Mutating a nanobody against a DUF6998 domain-containing protein

A tyrosine on a strand near the target's C-terminus offers a binder both an aromatic ring and a hydroxyl group. The target is a DUF6998 domain-containing protein from Bacillaceae, and the binder is a nanobody with three binding loops, CDR1 to CDR3. All structures here are predicted, and each effect reflects a computed assessment of the interface, not a measurement.

Target sequence: MYETTNNSFGESDDLRAIRKFSNSIADLKKRSIIKTKNIVGDIGESLAIRHYNKDSQLPNLENMPIGTKYFDAKSEDGNRYTIKTITGKTTGVFNGLNAPNSKIPEEKKFDYVIIVVLDPNDFSPQVIYEISWDNFLVHKRWNRSKNTWSLSLTKRLKEDAEIRYGLSI

Starting nanobody: QLQLVESGGGLVQAGGSMRLSCAASRNIQTLEVGWHRQAPGKQRELVAMIIRERTDYADSVKGRFTISRDNTKNTVYLQMNSLKVEDTAVYYCAAYFLLSDRYYWGQGTQVTVSS

In silico complex, binder last:
């Protein structure tokens, strides 16, 4: 059961604006006016970085400039984070990786994957997962039609992920 | 889904102590958890909150109430000492999803402080 209420000792203007946006997107999707993942991706990235920066047990993240290859944020201690936002079970593409069965050693492009999972109906944030590079390599899946790698939120991947916000789905 | 079940309420004499428990059906360590109370004819008010290691309290209970949690048991506690008649209320546990501004509430437990 959901109830809305006043803030708990304060409210961020940015978070309020994000919540209004999420509600508006849900309405527009019901009306079949918009079908957009790019806007949702930008919001998921913002939510993840903001959350990490407010949580005292998580590293602070700095957004990378537009056009930066392979990762979206960097922590104070130098770790590189690629951030994927999904409303289903499968991420977008991870570029720059070796083809299946390559004999060439994989060059590390990022240290962690952050997956922001949004409710497909109203785009409300449900959970944020963090996955190490090593676990990314274990769980990545080849998409033959696109010739690219992605991640799917299987039971096995979720067992290897850290939950950074919310409840696992 | 997430379920929260409060326990530990009842009747207590003024000056006494009581501990409330809020058992969660899922791991809630990444969420803000708070105790709220509603006295007859009054609006529900936040009494204490905990997120990770940080705690905060309403002025009316500061120094008398302590919120804590045990993540291995998915349980949050409210230790209430030096209870006053004014503390009489239904006490609710709530988990707050900050990014969506949504609360999950327990059913509440009555605390009655008699003089």

Numbering runs sequentially along each chain. Each round mutates the running best, initially the starting design.

What happens with I28E, in the binder's CDR1?

Result: A large predicted loss. I28 only grazes target L167, and the variant cannot be placed confidently on the target. So slight a contact hardly explains the loss, but a negative charge may be poorly tolerated here.

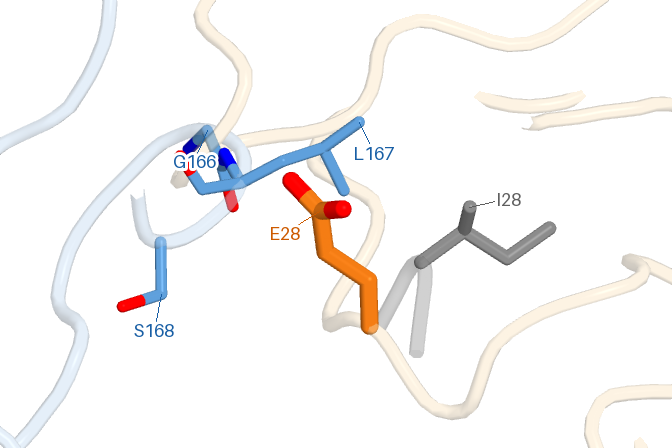
I28E overlaid on the earlier pose, with the old side chain gray, the new one orange, and target G166, L167 and S168 blue. Only one of the repeated predictions is pictured each time, with dashes for its possible hydrogen bonds; the discussion ignores those that don't recur across predictions.

How does reversing a CDR3 charge with R102E affect the design?

Result: The mutation is expected to hurt. R102 forms a salt bridge with target D122, whereas the variant has no reliable binding geometry. Glutamate would put like charges together, a plausible cause, and R102 stays.

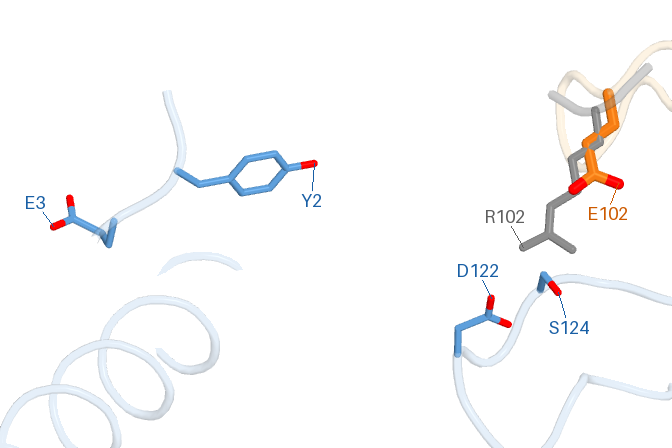
R102E with target Y2, E3, D122 and S124.

What does L98S, which puts a small polar residue in CDR3, do?

Result: Predicted binding is stronger, and this variant becomes the running best. Leucine and serine alike only brush target Y165. Elsewhere, binder T30 gains packing on target I163, while binder F97 loses it on target G166. These shifts do not clearly explain the gain.

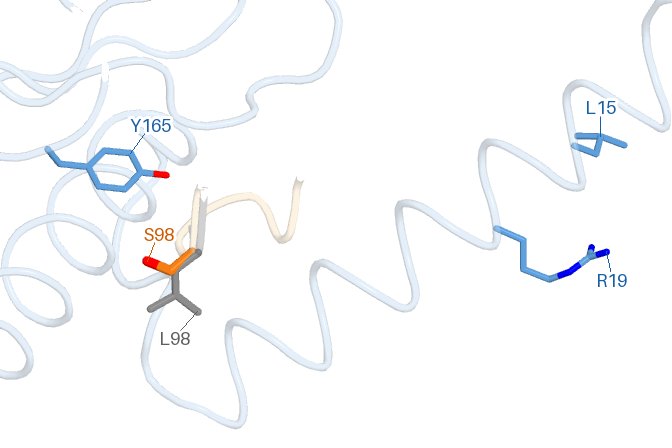
L98S with target L15, R19 and Y165.

Next door in CDR3, what follows from F97D?

Result: It is computed to be strongly unfavorable. The F97 ring lies against target Y165 and L167, and with aspartate no convincing complex emerges. A short, charged side chain is probably a poor partner for these aromatic and aliphatic surfaces.

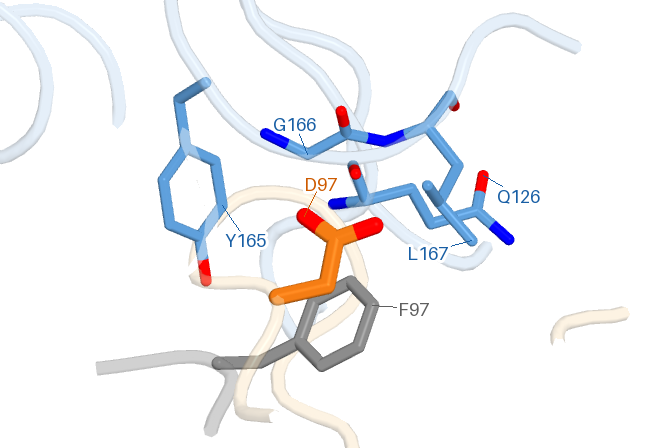
F97D overlaid on the earlier pose, with target Q126, Y165, G166 and L167.

How does L99V, also in CDR3, compare with the running best?

Result: Predicted binding is much weaker. L99 nestles among target L47, H51, P125 and Y165, and its backbone hydrogen-bonds to Y165. The variant's placement is uncertain. Valine is also hydrophobic, but it is shorter and branches nearer the backbone, so reach and shape appear to matter.

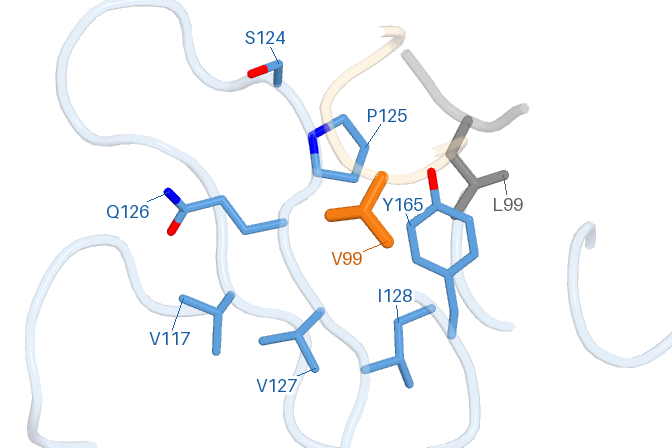
L99V overlaid on the earlier pose, with target residues including P125, I128 and Y165.

In CDR1, what is the effect of L31F?

Result: This round brings a large predicted loss. L31 makes only glancing contact with target Y165, G166 and L167, and the variant finds no dependable pose. The ring may crowd the interface or reshape the loop, though the contacts cannot settle this.

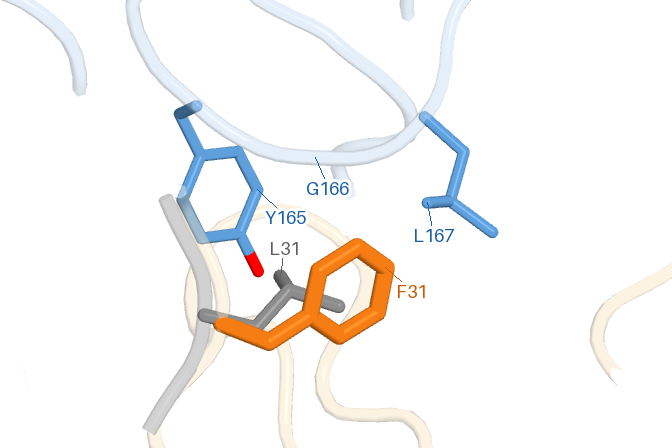
L31F overlaid on the earlier pose, with target Y165, G166 and L167.

What about the neighboring CDR1 mutation T30D?

Result: It is expected to hurt badly. T30 rests against target I163, R164 and Y165 and hydrogen-bonds to the backbone of G166. D30 loses the R164 packing and bonds to G166 through its own backbone instead. CDR2 contacts shift too: binder R52 trades packing on target D55 and Q57 for a bond to the R164 backbone, and binder E53 loses a bond to Q57. Threonine's hydroxyl can donate a hydrogen bond where a carboxylate cannot, which may account for the difference.

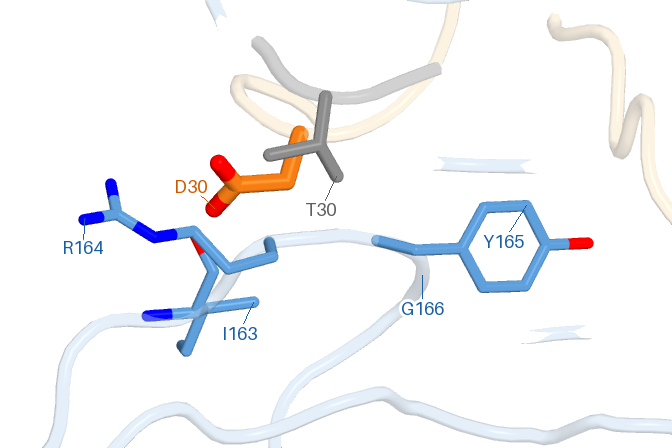
T30D with target I163, R164, Y165 and G166.

Does R54N, in the binder's CDR2, change the prediction?

Result: Predicted binding is essentially unchanged, so the running best keeps R54. Arginine scarcely reaches target S56, while asparagine hydrogen-bonds to it. The new bond may simply replace one with water, bringing little net benefit.

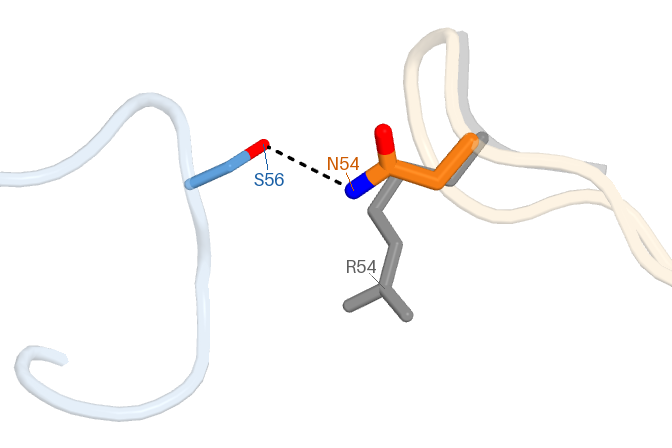
R54N with target S56.

Back in CDR3, how does S98Y fare?

Result: A predicted gain, and Y98 is carried forward. Where serine merely skims target Y165, tyrosine packs against target H51, K54 and Y165, hydrogen-bonds to H51, and bonds to Y165 through its backbone. Binder F97 regains target G166, while binder L99 gives up target H51. The hydroxyl-tipped ring seems to bridge helix and strand in a way that neither serine nor leucine does.

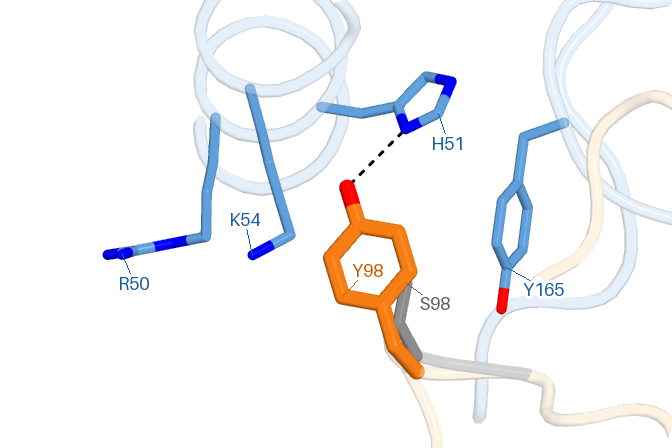
S98Y with target R50, H51, K54 and Y165.

What comes of enlarging a CDR2 side chain with I51W?

Result: The mutation is computed to be favorable and joins the running best. Binder I51 has no consistent contact with the target, but W51 lies against target K54 and D55. The broad indole probably spans a gap that isoleucine cannot, and even charged residues such as lysine offer carbon atoms for packing.

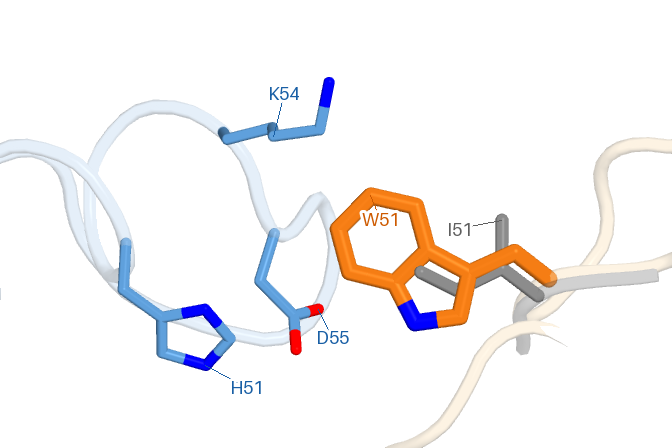
Binder I51W with target H51, K54 and D55.

What does tryptophan do in CDR1, as I28W?

Result: The predicted effect is neutral, and I28 stays. Its faint contact with target L167 disappears, as does the packing of binder R26 on that residue. This suggests that the earlier I28E loss owes more to charge than to a missing contact.

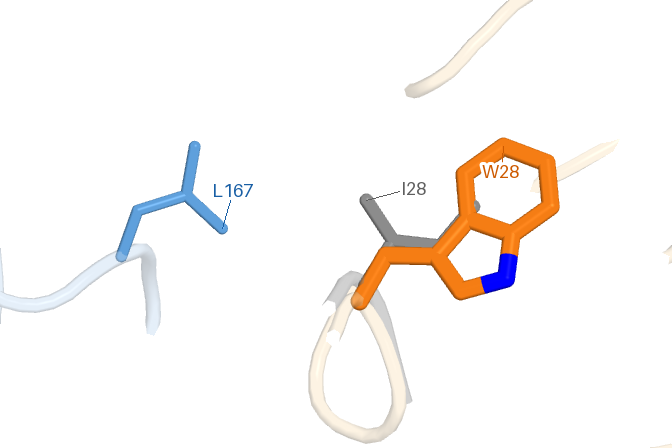
I28W with target L167.

How does the design respond to R52Y in CDR2?

Result: Predicted binding becomes far weaker. R52 forms a salt bridge with target D55 and leans on target Q57. Tyrosine packs against both and hydrogen-bonds to D55, but carries no charge. The charge pairing is apparently worth more than the neutral contacts that replace it.

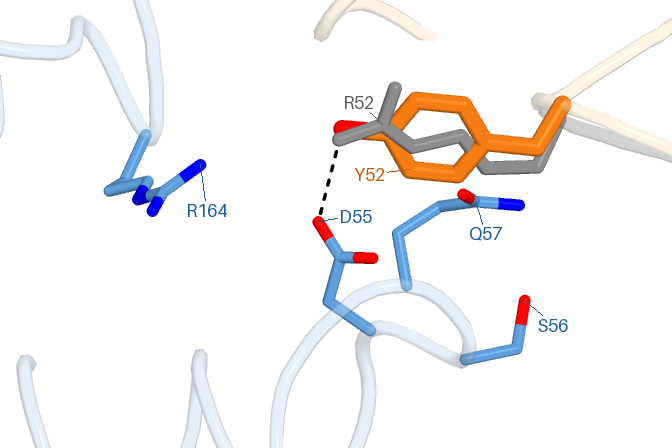
R52Y with target D55, S56, Q57 and R164.

What is the outcome of T30H in CDR1?

Result: A predicted loss. H30 keeps threonine's packing on target R164 and Y165, and adds packing on I163 and a hydrogen bond to its backbone. However, the link to target G166 becomes backbone to backbone, as with aspartate. Binder L31 gains target G166 and L167, binder F97 loses G166, and binder W51 shifts from target K54 to H51. Both substitutions suggest that threonine's own bond and compact shape suit this spot.

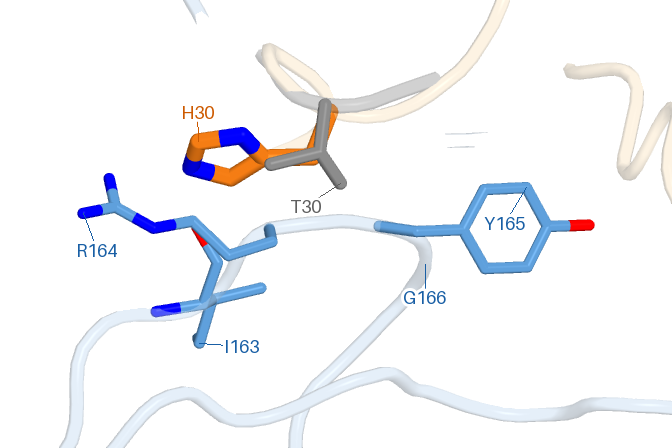
T30H, with the old binder overlaid on the new pose, beside target I163, R164, Y165 and G166.

Where does Y98T, in CDR3, stand against the running best?

Result: It is computed to be unfavorable. Threonine preserves the backbone bond to target Y165 but loses the hydrogen bond to target H51 and the ring's packing. Binder R54 gains a bond to the backbone of target K54, apparently too little to compensate.

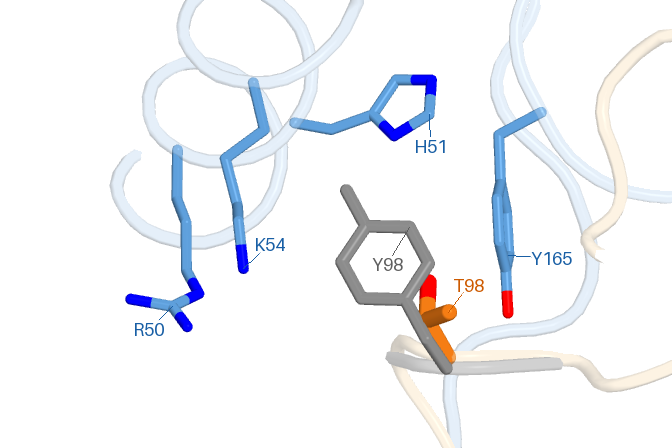
Y98T with target R50, H51, K54 and Y165.

And how does Y98E compare with the running best?

Result: The predicted loss is large. Glutamate packs against target K54 and forms a salt bridge with it, but tyrosine's contacts with target H51 and Y165 vanish, and binder F97 also loses Y165. The charge pair seems a poor exchange for that aromatic packing.

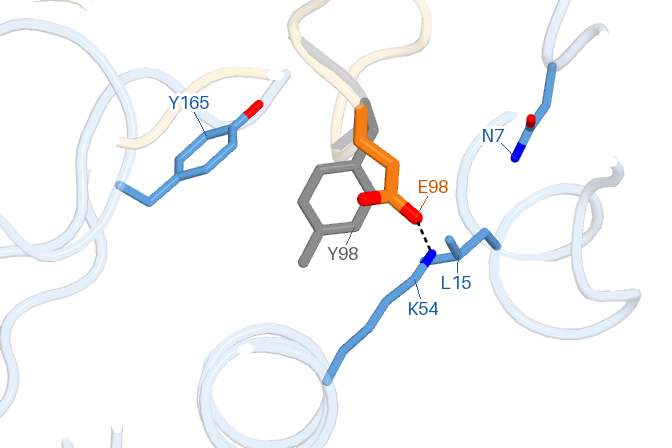
Y98E, with the old binder overlaid on the new pose, beside target N7, L15, K54 and Y165.

What does W51R do in the binder's CDR2?

Result: It is expected to hurt greatly. Tryptophan's packing on target K54 and D55 gives way to a salt bridge with D55, and binder E32 pairs with target K54. Given that isoleucine also ranks below tryptophan, this position seems to reward broad packing more than added charge.

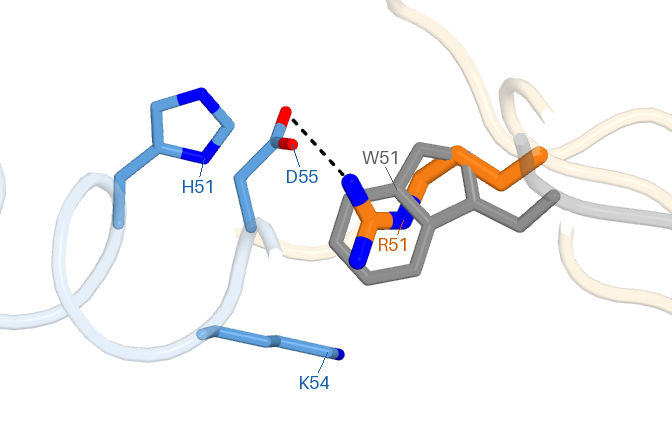
Binder W51R with target H51, K54 and D55.

The best design overall carries I51W and L98Y, the latter reached by way of serine. Its predicted binding is far stronger than that of the start, and its interface is modelled with confidence.

Final nanobody: QLQLVESGGGLVQAGGSMRLSCAASRNIQTLEVGWHRQAPGKQRELVAMIWRERTDYADSVKGRFTISRDNTKNTVYLQMNSLKVEDTAVYYCAAYFYLSDRYYWGQGTQVTVSS

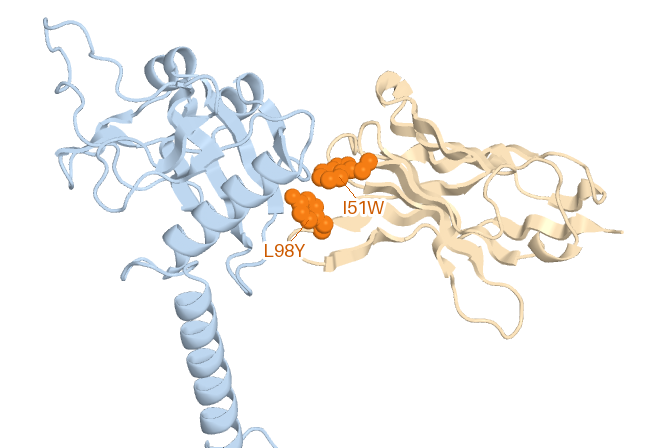
The final complex, with the target pale blue, the binder pale orange, and side chains that differ from the start as orange spheres.

The predictions favor a binder that surrounds target Y165. In CDR3, that means an aromatic F97 against target Y165 to L167, a leucine at 99 reaching target P125, and a tyrosine at 98 linking Y165 to target H51 and K54. In CDR1, they favor a compact T30 bonded to the target's G166 backbone, while binder R26 and framework L2, both untested, cover target L167. CDR2 does best with a broad W51 against target K54 and D55 and a positive R52 paired with D55. Arginine is also preferred to glutamate at binder position 102.

The changes to avoid are acidic residues at binder positions 28, 30, 97 and 98, a shorter side chain at 99, a ring at 30 or 31, and loss of the charge at 52. Binder positions 28 and 54 have some freedom, accepting tryptophan and asparagine respectively. At 51 and 98, new salt bridges are not predicted to repay the loss of aromatic packing.